Interviewer: What surface does this antibody Fv cover?

Designer: A patch of loops, strands and helices on a bacterial DUF4242 domain-containing protein, mixing hydrophobic and charged side chains. Nothing here has been made or tested; structures and outcomes alike are computed.

Interviewer: The target sequence is: MPRYLIERDLPGAANLTTEDLAKIARTSNDAVASLGVPYTWVTSYVAGDKIYCVHEAQDAETIREHARRGGFPCTLVAEVTNEFGPQTADLMPAR

The starting binder is: VH: EVQLVQSGAEVKKPGESLKISCKGSGYVSVFDLIGWVRQMPGKGLEWMGIINLHLGAPRYSPSFQGQVTISADKSITTAYLQWSSLKASDTAMYYCARTDHKYPPWALALWGQGTLVTVSS VL: DIVMTQTPLSSPVTLGQPASISCRSSQSLQQSDGVNFLSWLQQRPGQPPRLLIYEASNRFSGVPDRFSGSGAGTDFTLKISRVEAEDVGVYYCMQTYNYPITFGGGTKVEIK

This is the structural model for those sequences.
């Protein structure tokens, strides 16, 4: 199932409390359950005035429908085509 | 179901302070935003800034940064627009707009009735 | 800042005839998933603005189907298929792609 990176613009997001995050998570889980299709909320990061989410769904429209149901900002929805990290250098010999 | 009610018309003199309000109803989510829009007489719409109603965090248009203060009191679901020293050029209609949970927040679906501010000597 | 340019400035229309309003942005309002962050507002004489269209083509609740939005990227159109007396007012496009939020200059629709 395709993986998506979602950017959400939220003024003051750096000041979200643990209680705020719990409310957001409950709303997200309820929205996921309501979709009636395969959907995975993988993880989310709060950074500055942004929330960056990683979700898995069959298409970007499903990502947007999740956002509509949850009332979430949704300023970018981009399909993740590659993931890499420090160990990726070790997968290919030097040329 | 969600409504925005703004404070009444104001007639002021240059140099006076003013604080106008925009009161919504219903639950305040962590994603609720209220924006302020100015309409000068016979002119179009200008975005002044926006505030996260829950977090109280404002974001201003560069044209209005330092000219006004936007604040919120989430306990009464209210946003405020405030001047420390009014000028005659502040004479305008001021609208607030709020996110509606049934629509994408970037739509700014709910609009207040407006507050007319007249500044004259 | 994203500059929004509306044409025409005024659109006098005979009752029952169509009207077409253009909005052009200085940069694309379209996200990578195809969604356009463009709204249309109606302001009737003496009234506050009201949302007509969001995401370029989606009608807001209670908006008659004679209103339709189209376009993508930098070029957007609002159409009224049959203008009625109640449609008199000023129409604004609004972008919410980036802060600051910006508006077109407005198009006055009036009955001739």
């Amino acid at each position: 199932m395709p993986r998506y990176l979602i950017e959400r613009d939220l003024p003051g997001a750096a000041n979200l409390t643990t209680e705020d995050l719990a409310k957001i998570a409950r709303t997200s889980n309820d929205a996921v359950a309501s979709l009636g299709v395969p959907y995975t909320w993988v993880t989310s990061y709060v950074a500055g005035d942004k929330i960056y989410c990683v979700h898995e769904a069959q298409d970007a429209e499903t990502i947007r429908e999740h956002a509509r149901r949850g009332g979430f900002p949704c300023t970018l929805v981009a399909e993740v085509t590659n993931e890499f990290g420090p160990q990726t250098a070790d997968l290919m010999p030097a040329r | 179901e969600v409504q925005l009610v703004q404070s009444g018309a104001e007639v002021k003199k240059p140099g006076e302070s003013l604080k106008i309000s925009c009161k919504g109803s219903g639950y305040v989510s962590v994603f609720d935003l209220i924006g302020w829009v100015r309409q000068m007489p016979g002119k179009g719409l200008e975005w002044m800034g926006i505030i996260n109603l829950h977090l109280g965090a404002p974001r201003y248009s560069p044209s209005f940064q330092g000219q006004v203060t936007i604040s919120a009191d989430k306990s009464i679901t209210t946003a405020y627009l405030q001047w420390s020293s009014l000028k005659a050029s502040d004479t305008a209609m001021y609208y607030c707009a709020r996110t509606d949970h049934k629509y994408p927040p970037w739509a700014l679906a709910l609009w207040g009735q407006g507050t007319l501010v007249t500044v004259s000597s | 800042d994203i500059v929004m340019t509306q044409t025409p400035l005024s659109s006098p229309v005979t009752l029952g005839q169509p009207a077409s309003i253009s909005c052009r942005s200085s940069q694309s309002l379209q996200q990578s998933d195809g969604v356009n962050f463009l709204s249309w507002l109606q302001q009737r004489p003496g009234q506050p603005p009201r949302l007509l269209i969001y995401e370029a083509s989606n009608r807001f609740s209670g908006v008659p189907d004679r209103f339709s939005g189209s376009g993508a990227g930098t070029d957007f159109t609002l159409k009224i298929s049959r203008v009625e007396a109640e449609d008199v007012g000023v129409y604004y496009c609004m972008q919410t792609y980036n802060y600051p939020i910006t508006f077109g200059g407005g198009t006055k629709v009036e009955i001739k």

Numbering runs sequentially along each chain. Binder residues are labelled heavy or light; the rest are the target's.

Heavy Asn52, in CDR-H2, touches Pro11 and hydrogen-bonds to its backbone. In which direction does Asn52Leu push binding?

Designer: Sharply downward, by prediction. No reliable pose emerges, but leucine's side chain cannot make that hydrogen bond, which may explain the loss.

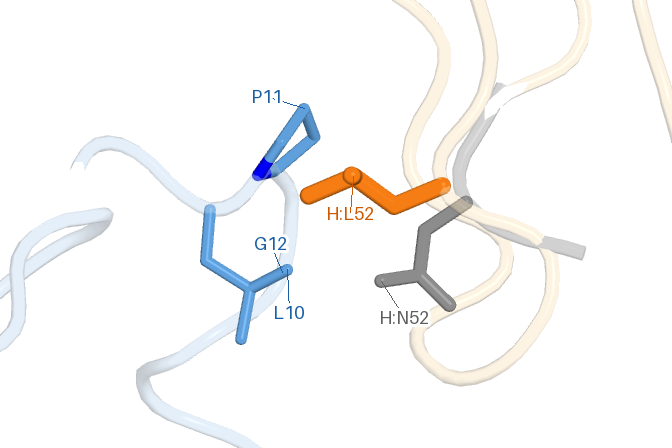
Heavy Asn52Leu, overlaid on the earlier pose, near target Leu10, Pro11 and Gly12, with the old side chain gray, the new orange and target residues blue. Dashes in these pictures mark polar contacts in a single prediction; the text goes by what most predictions agree on, which may be fewer bonds.

Interviewer: Heavy Pro104, in CDR-H3, grazes Arg68. Would dropping Pro104Gly mean missing a better binder?

Designer: Yes, predicted binding improves greatly, and this becomes the running best. Glycine makes no lasting contact, but heavy His101 now meets Phe72 and Pro73, and heavy Leu55 gains a backbone hydrogen bond to Asn15, while some other packing is lost. A more flexible loop probably settles better.

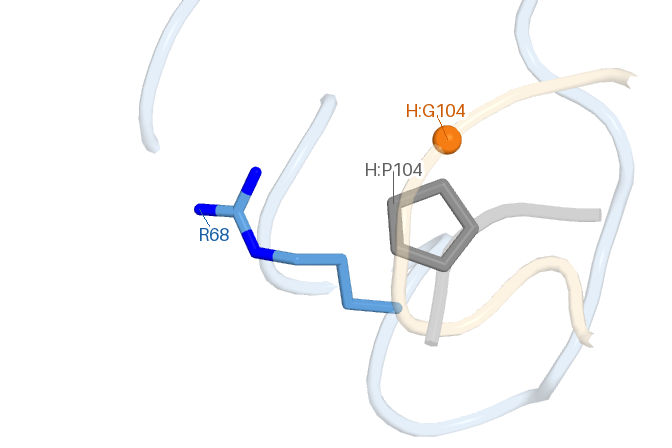
Heavy Pro104Gly beside target Arg68.

Interviewer: Light Phe37, in CDR-L1, rests against Arg64 and Thr75. Is the binder improved by Phe37Tyr?

Designer: It appears not; modelled binding is about the same. Tyrosine keeps the packing and hydrogen-bonds to Arg64 and the Cys74 and Thr75 backbone. Those bonds may only repay the cost of taking its hydroxyl out of water.

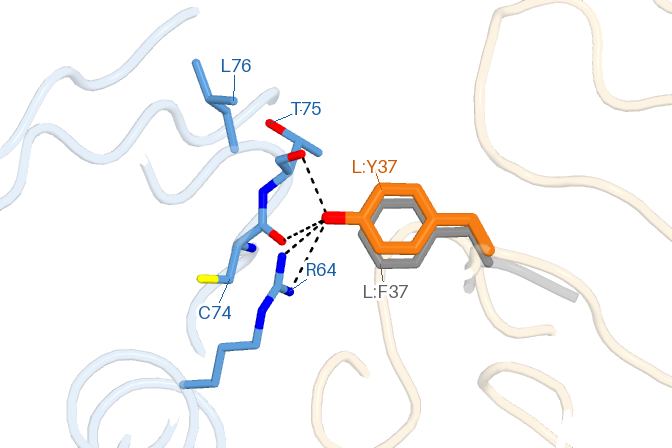
Light Phe37Tyr with target Arg64, Cys74, Thr75 and Leu76.

Interviewer: So light Phe37 stays against Arg64 and Thr75. Which way does Phe37Ile push binding?

Designer: Downward, in the prediction. Contacts shift elsewhere, and isoleucine holds neither residue, probably because it lacks the ring's reach.

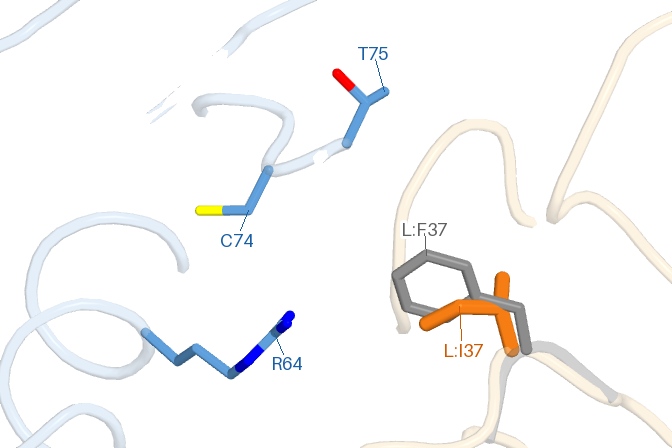
Light Phe37Ile with target Arg64, Cys74 and Thr75.

Interviewer: Heavy Arg59, in CDR-H2, forms salt bridges with Asp9 and Asp49 and touches Pro11. I'm tempted to drop Arg59Gly. Would I miss a better binder?

Designer: No, drop it; computed binding declines. Glycine loses those contacts, which suggests this acidic spot favors a long, positive side chain.

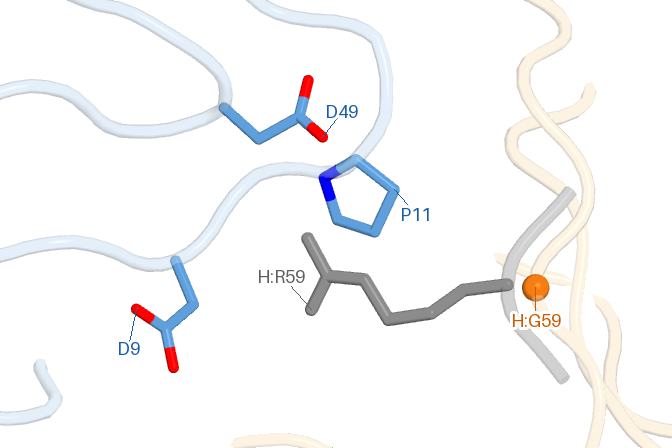
Heavy Arg59Gly with target Asp9, Pro11 and Asp49.

Interviewer: Heavy Val28, in CDR-H1, has no stable target contact. Does Val28Thr improve the design?

Designer: Apparently not; predicted binding holds level. Threonine also stays off the target, so this similarly shaped substitution plausibly matters little.

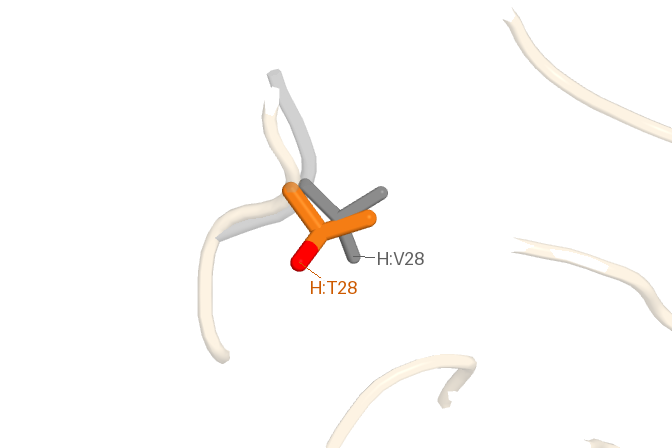
Heavy Val28Thr, with no target residue close enough to draw.

Interviewer: Back to light Phe37, on Arg64 and Thr75. Where does Phe37Leu send binding?

Designer: Downward, as modelled. Leucine loses both contacts, so hydrophobicity alone seems a poor replacement for a flat ring.

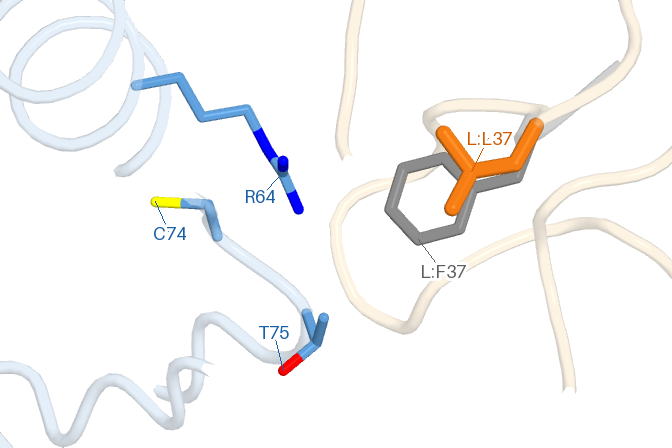
Light Phe37Leu with target Arg64, Cys74 and Thr75.

Interviewer: Heavy Leu33, in CDR-H1, leans on Pro11. Would skipping Leu33Trp cost me a better binder?

Designer: No, expected binding falls steeply. Tryptophan reaches Leu10 as well as Pro11, but the hydrogen bonds from heavy Asn52 to Pro11 and heavy Leu55 to Asn15 disappear. Its bulk probably pushes CDR-H2 out of place.

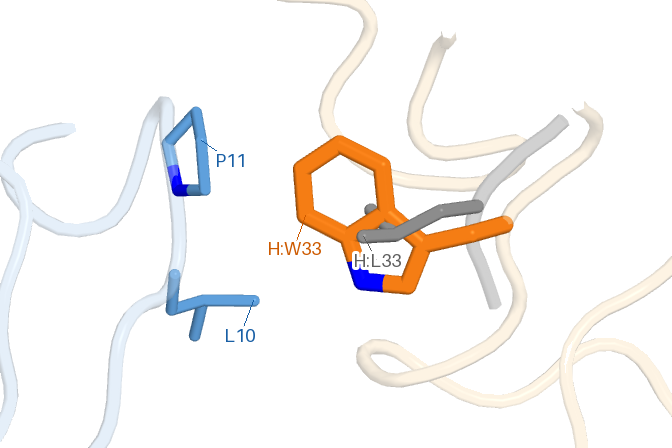
Heavy Leu33Trp with target Leu10 and Pro11.

Interviewer: In the running best, heavy Trp106 of CDR-H3 lies against Asp9 and Pro11. Is Trp106Arg an improvement?

Designer: It appears not; the prediction hardly moves. Arginine forms a salt bridge with Asp9, and light Tyr99 hydrogen-bonds to the same residue. These polar gains may simply offset the lost packing, and tryptophan stays.

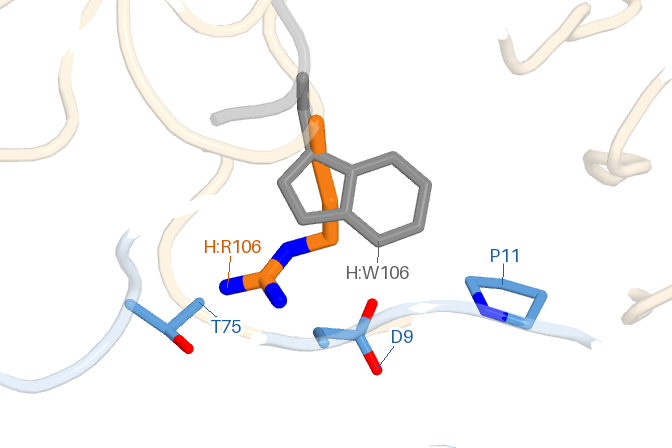
Heavy Trp106Arg with target Asp9, Pro11 and Thr75.

Interviewer: Heavy Phe31, in CDR-H1, nestles among Leu10, Ile24, Phe72 and Pro73. In which direction does Phe31Arg push binding?

Designer: Far downward, by computation. Arginine hydrogen-bonds to the Gly71 backbone but retains only Phe72 from the old cluster. A charge likely suits this hydrophobic pocket poorly.

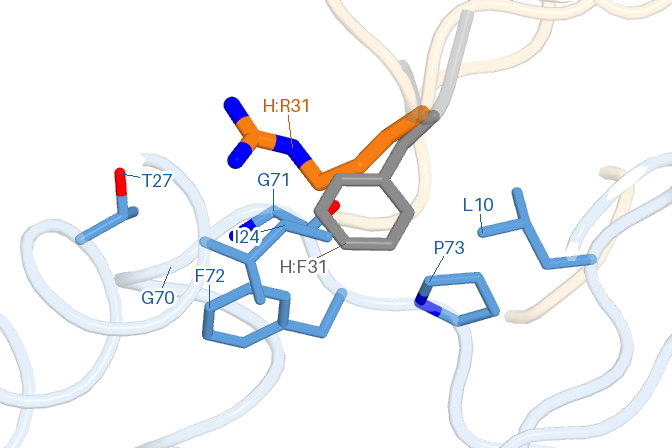
Heavy Phe31Arg among target residues including Leu10, Ile24, Gly71, Phe72 and Pro73.

Interviewer: Light Ser32, in CDR-L1, hydrogen-bonds to the Val77 backbone. If I drop Ser32Pro, do I miss a better binder?

Designer: Yes, keep it; it is predicted to bind better and joins heavy Pro104Gly in the running best. Proline gives up that bond and sits against Leu76, while light Gln31 lets go of Thr75 and Leu76. Nonpolar packing and a stiffer loop may outweigh those losses.

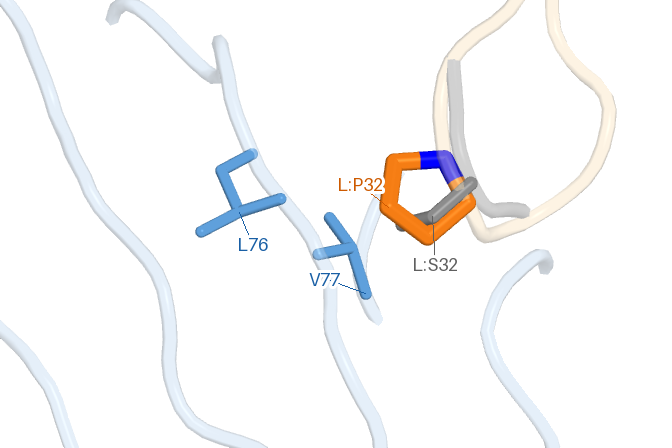
Light Ser32Pro with target Leu76 and Val77.

Interviewer: Heavy Thr99, in CDR-H3, makes no persistent target contact. Is the binder improved by Thr99Val?

Designer: It appears so; modelled binding strengthens, making this the running best. Valine doesn't engage the target either, but heavy Lys102 now meets Arg68 and heavy Pro105 meets Thr75. The effect is presumably indirect, through the loop's shape.

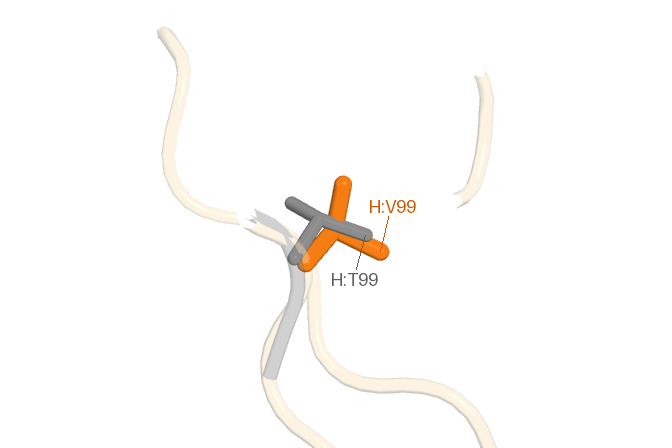
Heavy Thr99Val, with no target residue near enough to show.

Interviewer: Heavy Ala57, in CDR-H2, only brushes Pro11 and Gly12. Which way does Ala57Glu move binding?

Designer: Nowhere much, in the prediction, so alanine stays. Glutamate makes fuller contact with both, but heavy Val30 loses Leu16 and heavy Leu55 loses its packing against Asn15, perhaps cancelling the gain.

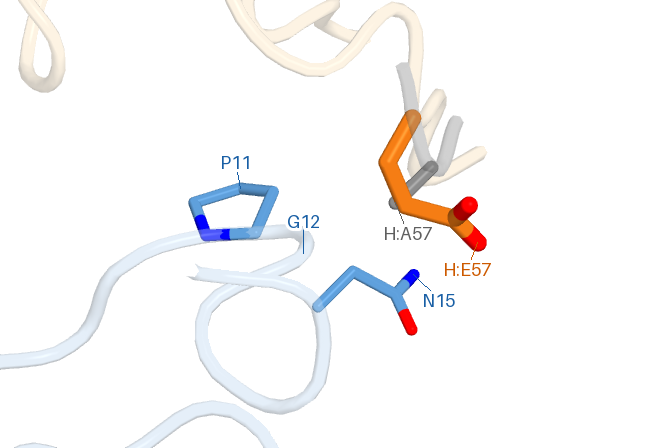
Heavy Ala57Glu with target Pro11, Gly12 and Asn15.

Interviewer: Heavy Val30, in CDR-H1, touches Leu16, Asp20 and Ile24. Would leaving out Val30Pro forfeit a better binder?

Designer: No, it is expected to bind about the same. Proline keeps only Ile24, but new packing elsewhere, including heavy His54 against Asp20, may compensate.

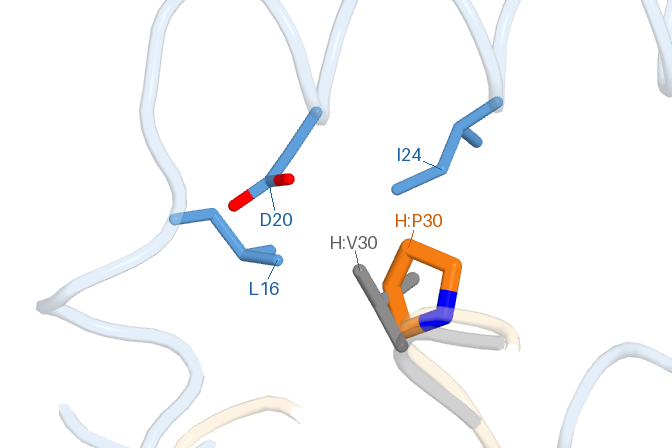
Heavy Val30Pro with target Leu16, Asp20 and Ile24.

Interviewer: In the current running best, light Phe37 contacts just Thr75. Does Phe37Leu improve this design?

Designer: It appears not; predicted binding worsens. Leucine scarcely reaches Thr75, again suggesting that the ring's shape matters.

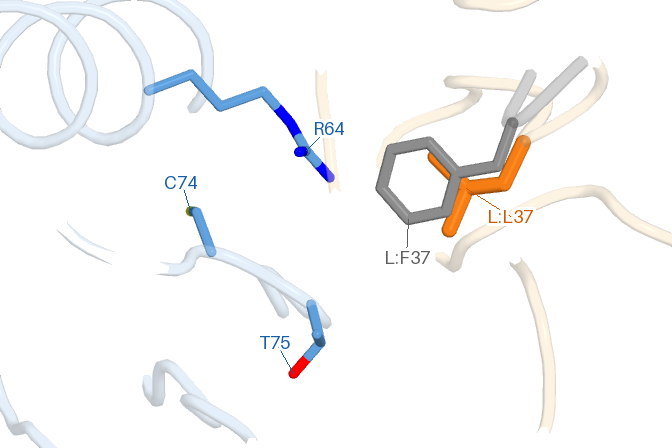
Light Phe37Leu in this design, with target Arg64, Cys74 and Thr75.

Interviewer: Heavy Leu55, in CDR-H2, lies along Gly12, Asn15 and Leu16, with a backbone hydrogen bond to Asn15. Where does Leu55Ile push binding?

Designer: Nowhere; computed binding stays roughly put. Isoleucine loses the bond but covers the same residues, which, with added packing elsewhere, seems to suffice.

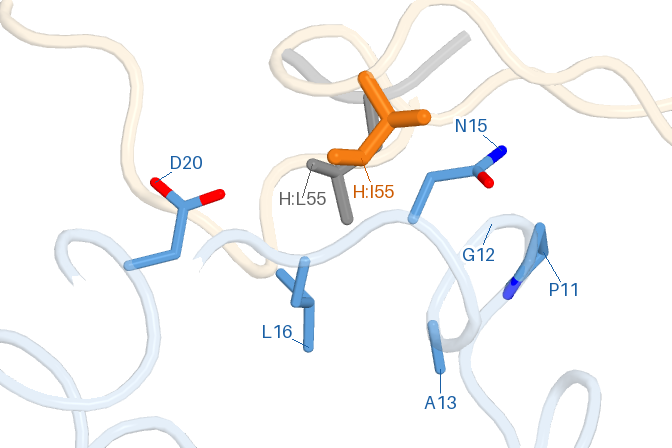
Heavy Leu55Ile near target residues including Gly12, Asn15 and Leu16.

Interviewer: Which design is best overall?

Designer: The one carrying heavy Thr99Val/Pro104Gly and light Ser32Pro. It is predicted to bind far better than the start, with a confidently modelled interface.

Its sequence is: VH: EVQLVQSGAEVKKPGESLKISCKGSGYVSVFDLIGWVRQMPGKGLEWMGIINLHLGAPRYSPSFQGQVTISADKSITTAYLQWSSLKASDTAMYYCARVDHKYGPWALALWGQGTLVTVSS VL: DIVMTQTPLSSPVTLGQPASISCRSSQSLQQPDGVNFLSWLQQRPGQPPRLLIYEASNRFSGVPDRFSGSGAGTDFTLKISRVEAEDVGVYYCMQTYNYPITFGGGTKVEIK

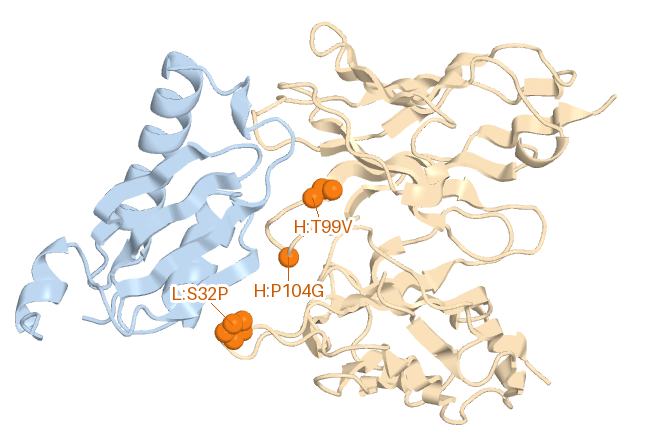
The final complex, with the target pale blue, the binder pale orange and side chains that differ from the start as orange spheres.

Interviewer: What does this target want from a binder?

Designer: The predictions favor a hydrophobic ring at heavy 31 for the pocket around Ile24 and Phe72. Around Pro11, they favor heavy Asn52 for its bond to the backbone, the moderate bulk of heavy Leu33, and heavy Arg59 to pair with Asp9 and Asp49. Along the Thr75 strand, they favor phenylalanine or tyrosine at light 37, and proline at light 32 against Leu76. Heavy Gly104 and heavy Val99 seem to help by positioning their CDR-H3 neighbors. Heavy positions 28, 30, 55, 57 and 106 each tolerate the one substitution tried, without a clear gain.

The predictions argue against a charge in the hydrophobic pocket, tryptophan at heavy 33, aliphatic side chains at light 37, and removing the polar groups at heavy 52 or 59.